# Substitutions in a minibinder against carboxymuconolactone decarboxylase

Target, carboxymuconolactone decarboxylase from Actinomycetota: MTSEFAYPDPDTLPGELREAVTQRASLNIFRMISHTPNLAPGFLSMAADVLQHNSLPATSRELVILRVGYRYQAGYETYQHVNIGRAIGMREDAIAAAESGATDGLDEREALLLRLTDVLLDRHTLTDAERDEALTVLTANQLADFTLTVGFYQMVCNFLNTFGVRPEN

Starting binder, 84 residues: MEFSVRQVLNIAKMAFIILMGPLEDDRENGLSDEEREEVDEMMEMYDEIKDLAQSGDEDDEEEARELLAELREKIRDFVERRQQ

Predicted complex (target, then binder):
Amino acid sequence: MTSEFAYPDPDTLPGELREAVTQRASLNIFRMISHTPNLAPGFLSMAADVLQHNSLPATSRELVILRVGYRYQAGYETYQHVNIGRAIGMREDAIAAAESGATDGLDEREALLLRLTDVLLDRHTLTDAERDEALTVLTANQLADFTLTVGFYQMVCNFLNTFGVRPEN
Amino acid sequence: MEFSVRQVLNIAKMAFIILMGPLEDDRENGLSDEEREEVDEMMEMYDEIKDLAQSGDEDDEEEARELLAELREKIRDFVERRQQ
């Protein structure tokens, strides 16, 4: 695993960015993203939108995020999103399914989302048949948000792994 | 399921962060008066859970777990309603 990169000195940050990190409990991901003051504002805005304005139900959203995190071996992402999933009442068997990739015990929507997450990660697209299947249980808005959620958290995982971000404890 | 004291604190911290989002989001039509009262109540529960979990008393730790279970249910219901 890549070693933990040095965190920015908050006294060197633009004031608005420093405040944004503080408002987010100074979590290590947000401290580390401050190495890019030019891209951090957009990243923070997108992260907030994915978590607060996603058309997927929150537990479905977290299932997808966790699956990406486990597939990318991103320990920080899976650690934090297990805690988030638990905070919103996500079932423990669904949390476990995100790690294993096994769909036993999941409902139809959950099982589909878990499978299609792996499809996107492996093949970078859905076939027409897979897209049609998704639309039997998702709206077009939900499918769009699903694909963007997967892609956004692939980007998040790459950053976390490259900079060796560790949990705050 | 029984969470350790460390797990209780970490889950509660994420609950707090989840609740801060709607309070600060200018893009929504804002929280209704009822929704603001719900968030305030859940924030008070977070503070109480934190104090109980950190007391070192086994009875307080169990109370923290019970309050956390209640908070998790309230957050789930709140989040689901806002996605309607």
């Amino acid at each position: 695993m890549t070693s933990e990169f040095a965190y920015p000195d908050p006294d060197t940050l633009p004031g608005e960015l420093r405040e944004a990190v503080t408002q987010r409990a100074s979590l290590n991901i947000f401290r580390m993203i401050s190495h890019t003051p030019n891209l951090a504002p957009g990243f923070l805005s997108m992260a907030a939108d994915v978590l607060q304005h996603n058309s997927l139900p929150a537990t479905s959203r977290e299932l997808v995020i966790l699956r990406v995190g486990y597939r990318y071996q991103a320990g920080y992402e899976t650690y934090q999103h297990v805690n988030i999933g638990r905070a919103i009442g996500m079932r423990e068997d669904a949390i476990a399914a995100a790690e294993s990739g096994a769909t036993d015990g999941l409902d139809e929507r959950e099982a589909l989302l878990l499978r299609l997450t792996d499809v996107l990660l492996d093949r970078h697209t859905l076939t027409d048949a897979e897209r049609d299947e998704a639309l039997t249980v998702l709206t077009a808005n939900q499918l769009a948000d699903f694909t963007l959620t997967v892609g956004f958290y692939q980007m998040v995982c790459n950053f976390l792994n490259t900079f060796g971000v560790r949990p705050e404890n | 399921m029984e969470f350790s004291v460390r797990q209780v604190l970490n889950i509660a911290k994420m609950a707090f962060i989840i609740l801060m989002g709607p309070l600060e989001d200018d893009r929504e039509n804002g929280l209704s008066d009822e929704e603001r009262e719900e968030v305030d109540e859940m924030m008070e529960m977070y503070d109480e859970i934190k104090d109980l979990a950190q007391s070192g008393d086994e009875d307080d730790e169990e109370e923290a777990r019970e309050l956390l279970a209640e908070l998790r249910e309230k957050i789930r219901d709140f989040v689901e309603r806002r996605q309607q």

The site was mostly helical. The binder's first helix lay across the target's Ala25, Leu27 and the stretch from Tyr79 to Ala87, while its third helix met Arg86, Ala87 and Ile88. The loop after the first helix reached the target's Asp49 and His53, the N-terminus sat by Arg86 and Glu92, and the C-terminus lay along Asn54 to Ala58.

All structures and outcomes came from comparing computed predictions, and none was measured. A script chose the substitutions, applying each set to the best design so far, called the incumbent.

## 1. E28N and R72H

With E28N and R72H, the binder was predicted to bind far less readily, and it could not be placed reliably on the target. Its Arg72, in the third helix, had hydrogen-bonded to the backbone of target Arg86 and rested against that residue and Ala87. The binder's loop residue Glu28 had no lasting contact. Histidine lacks arginine's reach, making R72H the likelier cause, although it was not tested alone. The starting design remained the incumbent.

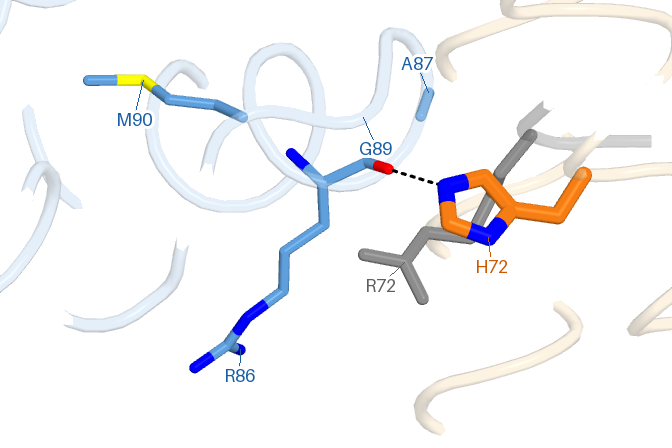
R72H beside target Arg86, Ala87, Gly89 and Met90, with the old side chain gray, the new one orange and target residues blue. Throughout, dashed lines are the polar contacts of just the one model drawn; only those that persist from model to model count as bonds in the text.

## 2. F3Y and P22V

Following F3Y and P22V, the binder was predicted to bind far more strongly. Its Phe3, in the N-terminal loop, had leaned against target Arg86. Tyrosine preserved that contact and added a hydrogen bond to target Glu92, a good partner for a phenolic hydroxyl. In the first helix, Val22 only grazed target Gln52, as proline had. The new bond offered the clearest explanation, but removing a helical proline may also have helped. Both substitutions were carried forward.

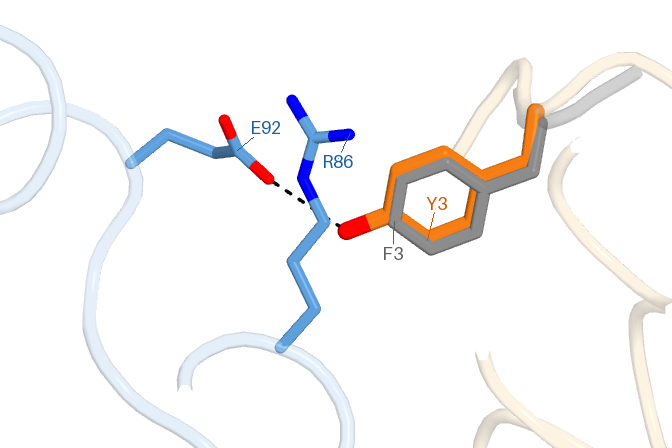
F3Y with target Arg86 and Glu92.

## 3. R6N and R27Q

R6N and R27Q probably made little difference to predicted binding. The binder's Arg6, in the first helix, had just brushed target Asn169. Its loop residue Arg27, salt-bridged to target Asp49 at the start, had no stable partner in the incumbent, so there was apparently little to lose. Neither replacement engaged the target. Elsewhere, binder Glu24 gained a salt bridge to target Arg24, and binder Ile17 lost contact with target Ala25. Neither substitution was kept.

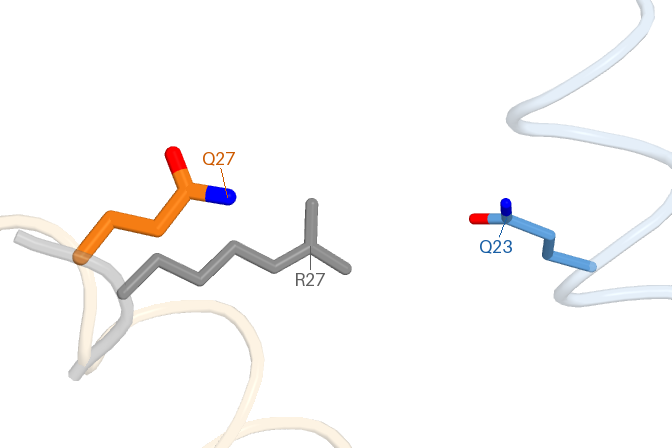
R27Q with target Gln23.

## 4. A15K and R76K

A15K and R76K greatly weakened predicted binding, leaving the binder's position uncertain. Its Ala15, in the first helix, had lightly touched target Ala87, and its Arg76, in the third, had rested on target Gly89. R76K preserved the charge, whereas A15K put a long, charged side chain beside a small nonpolar one. Crowding at position 15 was therefore a reasonable but unproven explanation. The incumbent stood.

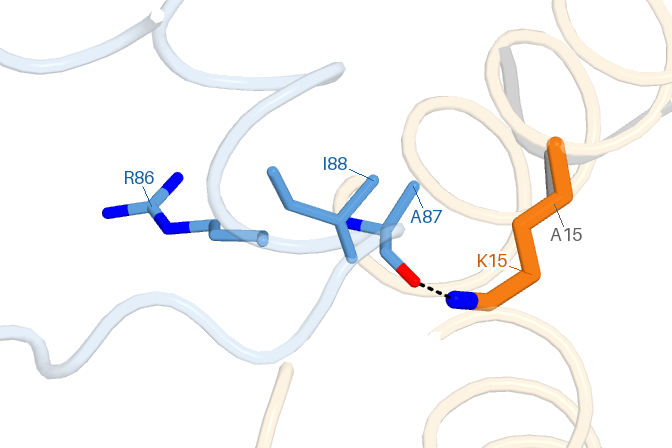
A15K with target Arg86, Ala87 and Ile88.

## 5. N10D and E24R

For N10D and E24R, both in the first helix, predicted binding improved on the incumbent. Binder Asp10 retained asparagine's hydrogen bond to target Tyr79, and a carboxylate is a strong acceptor for a tyrosine hydroxyl. Binder Glu24 had only skimmed the target's Gln23 and Arg24. The new arginine lay against both and hydrogen-bonded to the Gln23 backbone. This brought positive charges close together, but the added contacts may have outweighed the repulsion. The pair was carried forward, with the individual contributions unresolved.

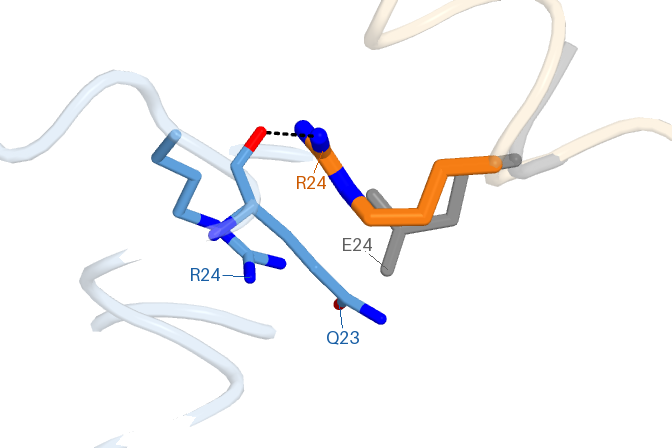
E24R with the target's Gln23 and Arg24.

## 6. Y3R and K13E

The modelled interface after Y3R and K13E was far less stable, and no dependable binding geometry emerged. Y3R removed the binder ring that had lain against target Arg86 and bonded to Glu92, putting a positive charge in its place. In the first helix, K13E reversed a charge at the fringe of target Glu168. Losing the ring or introducing either like-charge pairing could have been responsible. Both substitutions were discarded.

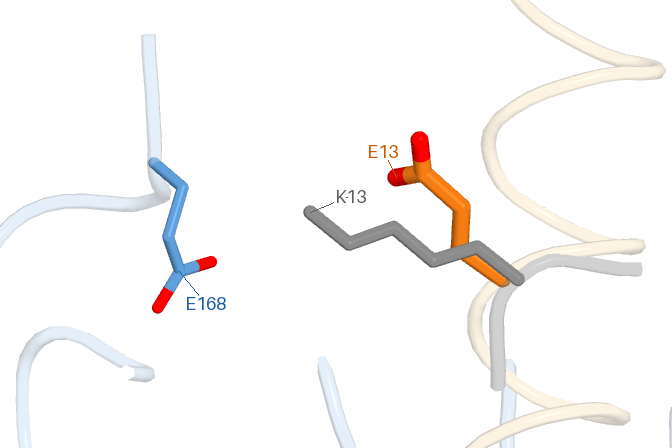
K13E near target Glu168, with the variant overlaid on the incumbent's pose.

## 7. A15E, I18L, R76P and Q83K

Carrying A15E, I18L, R76P and Q83K, the binder was expected to bind far less readily and had no convincing placement. Its Gln83, near the C-terminus, had hydrogen-bonded to the backbone of target Leu56 and Ala58 and rested on Pro57. Lysine cannot reproduce an amide's ability to both donate and accept hydrogen bonds. The binder's Ala15, Ile18 and Arg76 had made only glancing contacts among target Ile84, Ala87 and Ile88. Still, glutamate brought charge to that nonpolar patch, and proline could have distorted the third helix. No single cause could be assigned, and the incumbent stayed.

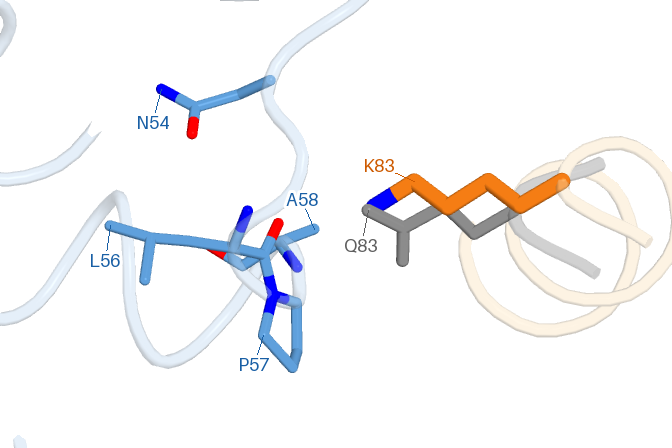
Q83K with target Asn54, Leu56, Pro57 and Ala58, overlaid on the incumbent's pose.

## 8. Y3Q, D10T, K13N and V79L

Following Y3Q, D10T, K13N and V79L, predicted binding was far weaker, with no trustworthy arrangement of the complex. The binder's Tyr3 had engaged target Arg86 and Glu92, and its Asp10 had bonded to target Tyr79. Glutamine offered no aromatic face, and threonine may have been too short to keep the bond. Binder Lys13 and Val79 had been marginal, near target Glu168 and Ala58 respectively. As in design 6, positions 3 and 13 changed together, so their effects could not be separated. Nothing was kept.

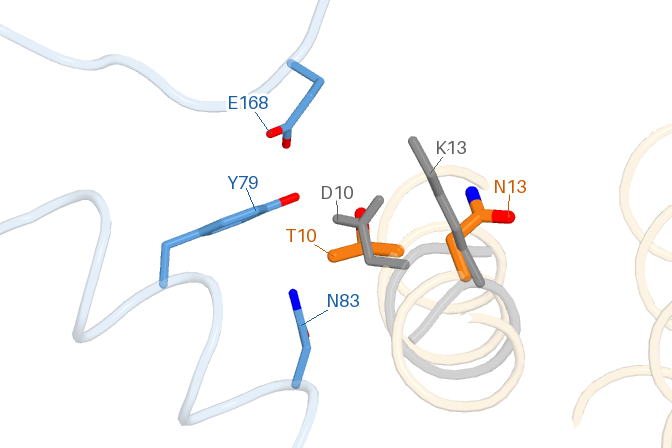
K13N and D10T with target Tyr79, Asn83 and Glu168, overlaid on the incumbent's pose.

## 9. D10H and R24Y

D10H and R24Y probably impaired binding, according to the prediction. Binder His10 still hydrogen-bonded to target Tyr79 and now also lay against it. Binder Tyr24 stayed on target Gln23 but lost the backbone hydrogen bond and the contact with target Arg24. Relief of the charge repulsion and a new contact between binder Met20 and target Gln23 evidently did not compensate. This suggested that arginine's reach and donor groups suited position 24, though losing the charge of Asp10 might also have mattered. The incumbent was retained.

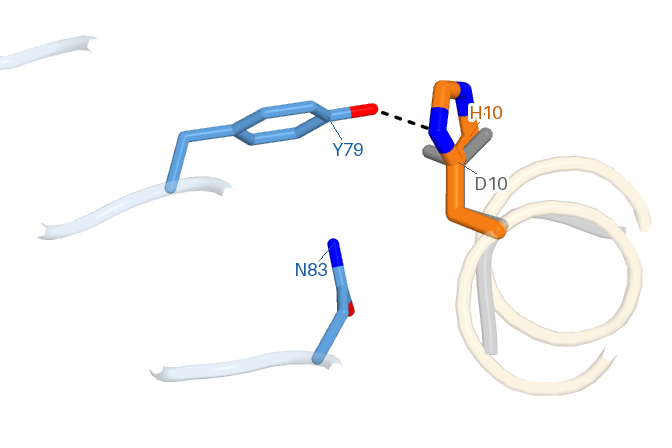
D10H with target Tyr79 and Asn83.

## 10. I17L and D47E

I17L and D47E left predicted binding essentially unchanged. In the binder's first helix, leucine covered target Ala25 and Leu27 as isoleucine had, suggesting that this nonpolar surface accepted either shape. Position 47, in the second helix, had no persistent target contact with either acid. Binder Met14 lost its contact with target Gln80 at no evident cost. The substitutions were not adopted.

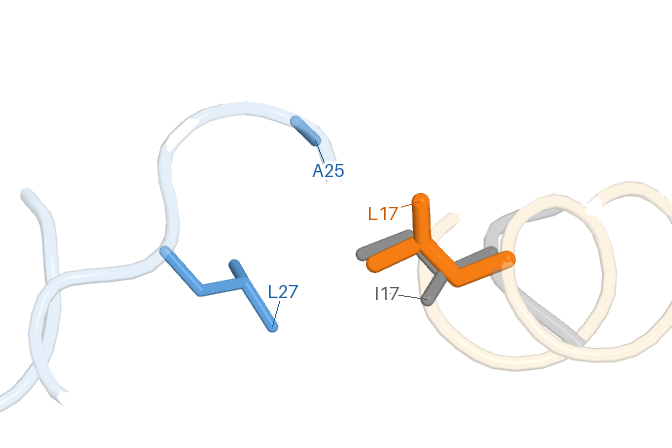
I17L with target Ala25 and Leu27.

## 11. M14A, M20Q, E28S and I75V

For M14A, M20Q, E28S and I75V, computed binding improved relative to the incumbent. In the binder's first helix, Ala14 gave up methionine's contact with target Gln80 but still met Asn83 and Ile84. In the third, Val75 stayed against target Ile88. Binder Gln20 grazed target Ala25 but no longer Gln23, and Ser28 came within light contact of target His53.

Elsewhere, the backbone of binder Gly21 gained a hydrogen bond to target Gln52, and binder Arg76 settled against target Ile88. Smaller side chains may have let the helices seat more closely, although no substitution could be credited individually. All four were carried forward.

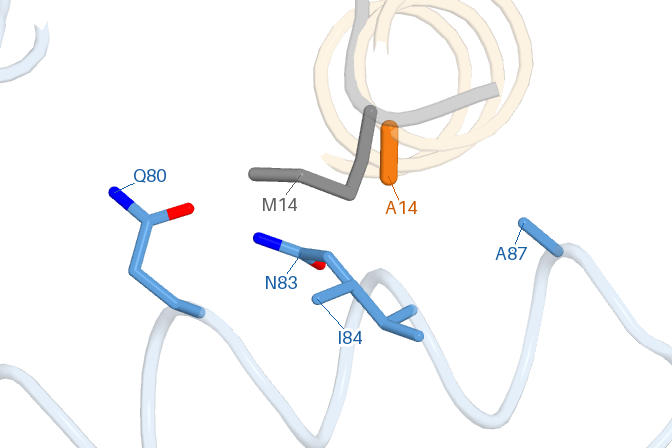
M14A with target Gln80, Asn83, Ile84 and Ala87.

## 12. Q7E and R76A

The modelled interface after Q7E and R76A was about as stable as before. Binder Glu7, in the first helix, remained at the edge of target Arg86 and formed no salt bridge despite the opposite charge. Binder Ala76 touched target Ile88 as arginine had, and Asp10 gained contact with target Tyr79. Position 76 thus appeared to need neither length nor charge, which shifted suspicion in design 4 further toward A15K. The incumbent stayed in place.

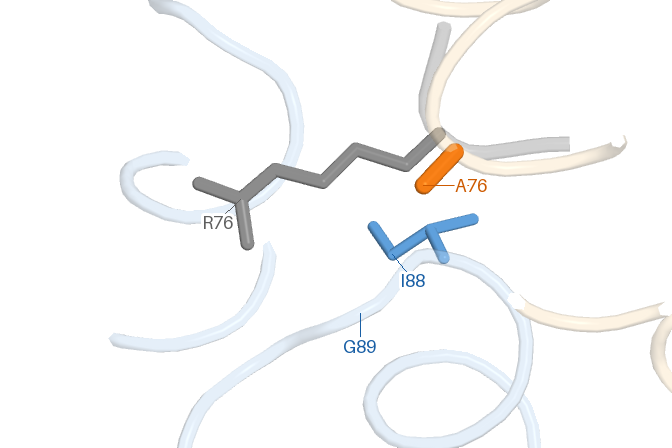
R76A with target Ile88 and Gly89.

## 13. A15K and V75D

With A15K and V75D, the binder was predicted to bind far less readily. Its Lys15 lay against target Ala87 and hydrogen-bonded to that residue's backbone, but Asp75 lost valine's contact with target Ile88, a poor neighbour for a carboxylate. Binder Gly21, Arg76 and Gln83 also lost interactions with target Gln52, Ile88 and Pro57 respectively. The charge at position 75 may have loosened the interface, though A15K had also accompanied the decline in design 4. Both were dropped.

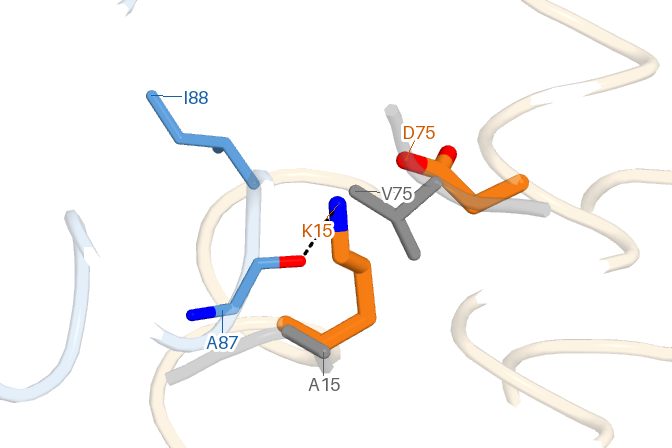
A15K and V75D with target Ala87 and Ile88.

## 14. M1H and V79L

Following M1H and V79L, the binder was predicted to bind about as strongly as before. Its N-terminal histidine met target Glu92, where methionine had no lasting contact in the incumbent. Binder Leu79, in the third helix, reached target Ile88, whereas valine had only brushed Ala58. Binder Arg72 also gained contact with target Arg86. These gains were perhaps offset as binder Gly21 lost its bond to target Gln52, and binder Gln83 lost its Pro57 contact and Ala58 backbone bond. Neither substitution was kept.

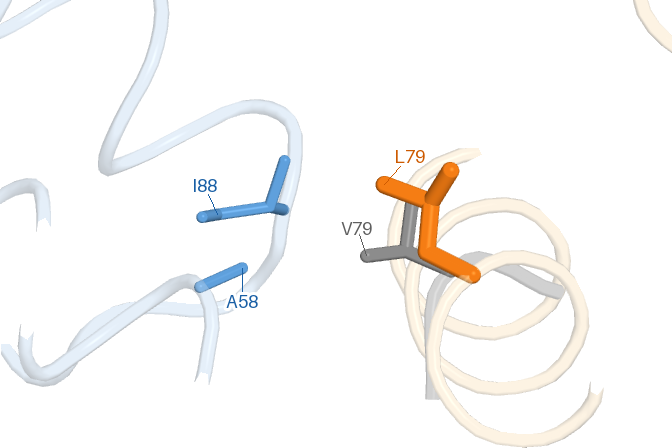
V79L with target Ala58 and Ile88.

## 15. A15V and V79A

A15V and V79A probably impaired binding in the modelled complex. Binder Val15 sat more fully against target Ala87, while Ala79 lost valine's faint touch on target Ala58. Binder Asp10 gained contact with target Tyr79, and Ile17 lost target Ala25. These small shifts did not clearly explain the decline, although extra bulk at position 15 may have displaced the first helix. The incumbent was unchanged.

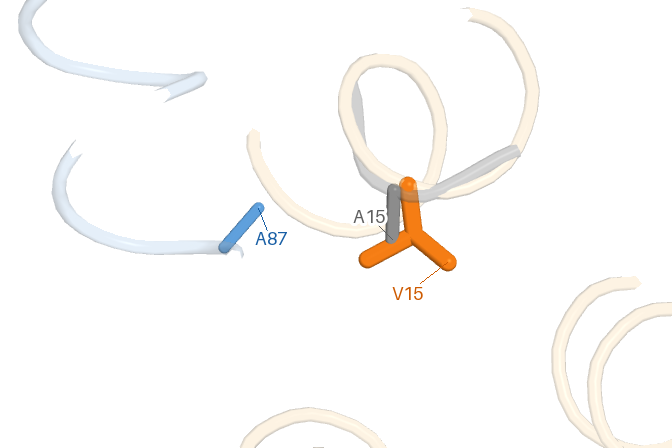
A15V with target Ala87.

## The resulting binder

Design 11 was the overall best, with a confidently modelled interface and far better predicted binding than the start. It carried F3Y, N10D, M14A, M20Q, P22V, E24R, E28S and I75V.

Final sequence: MEYSVRQVLDIAKAAFIILQGVLRDDRSNGLSDEEREEVDEMMEMYDEIKDLAQSGDEDDEEEARELLAELREKVRDFVERRQQ

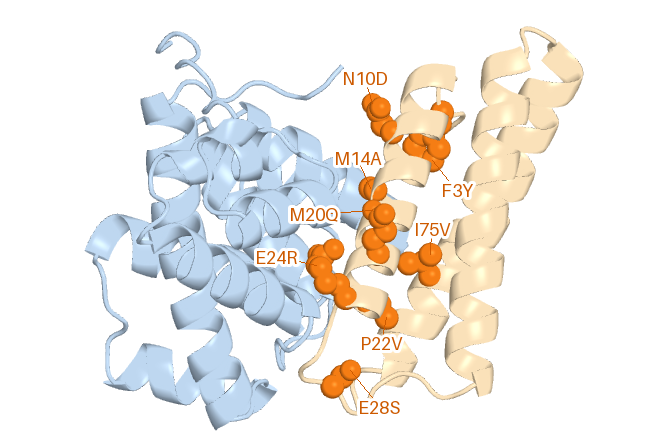
The whole final complex, with the target pale blue, the binder pale orange and side chains that differ from the start as orange spheres.

## What the target wants

The predictions favored a nonpolar centre on the binder: Ile11 against target Arg86 and Ala87, alanine at 14 against Asn83 and Ile84, isoleucine or leucine at 17 over Ala25 and Leu27, and valine or isoleucine at 75 against Ile88. Position 76 accepted arginine or alanine.

Around that centre, they favored tyrosine at binder position 3 for target Arg86 and Glu92, an acceptor such as aspartate at 10 for Tyr79, and Arg24, Arg72 and Gln83 for bonds to the target backbone. The binder's Gly21, Asp25 and Arg27 engaged target Gln52, His53 and Asp49 respectively in the final model, though Arg27 had earlier appeared dispensable.

The predictions argued against enlarging binder Ala15, placing an acid at 75, putting proline at 76, or replacing Tyr3, Lys13, Arg72 or Gln83 with the residues tried. Every design combined substitutions, so these preferences remained inferences, and an added contact alone did not guarantee better predicted binding.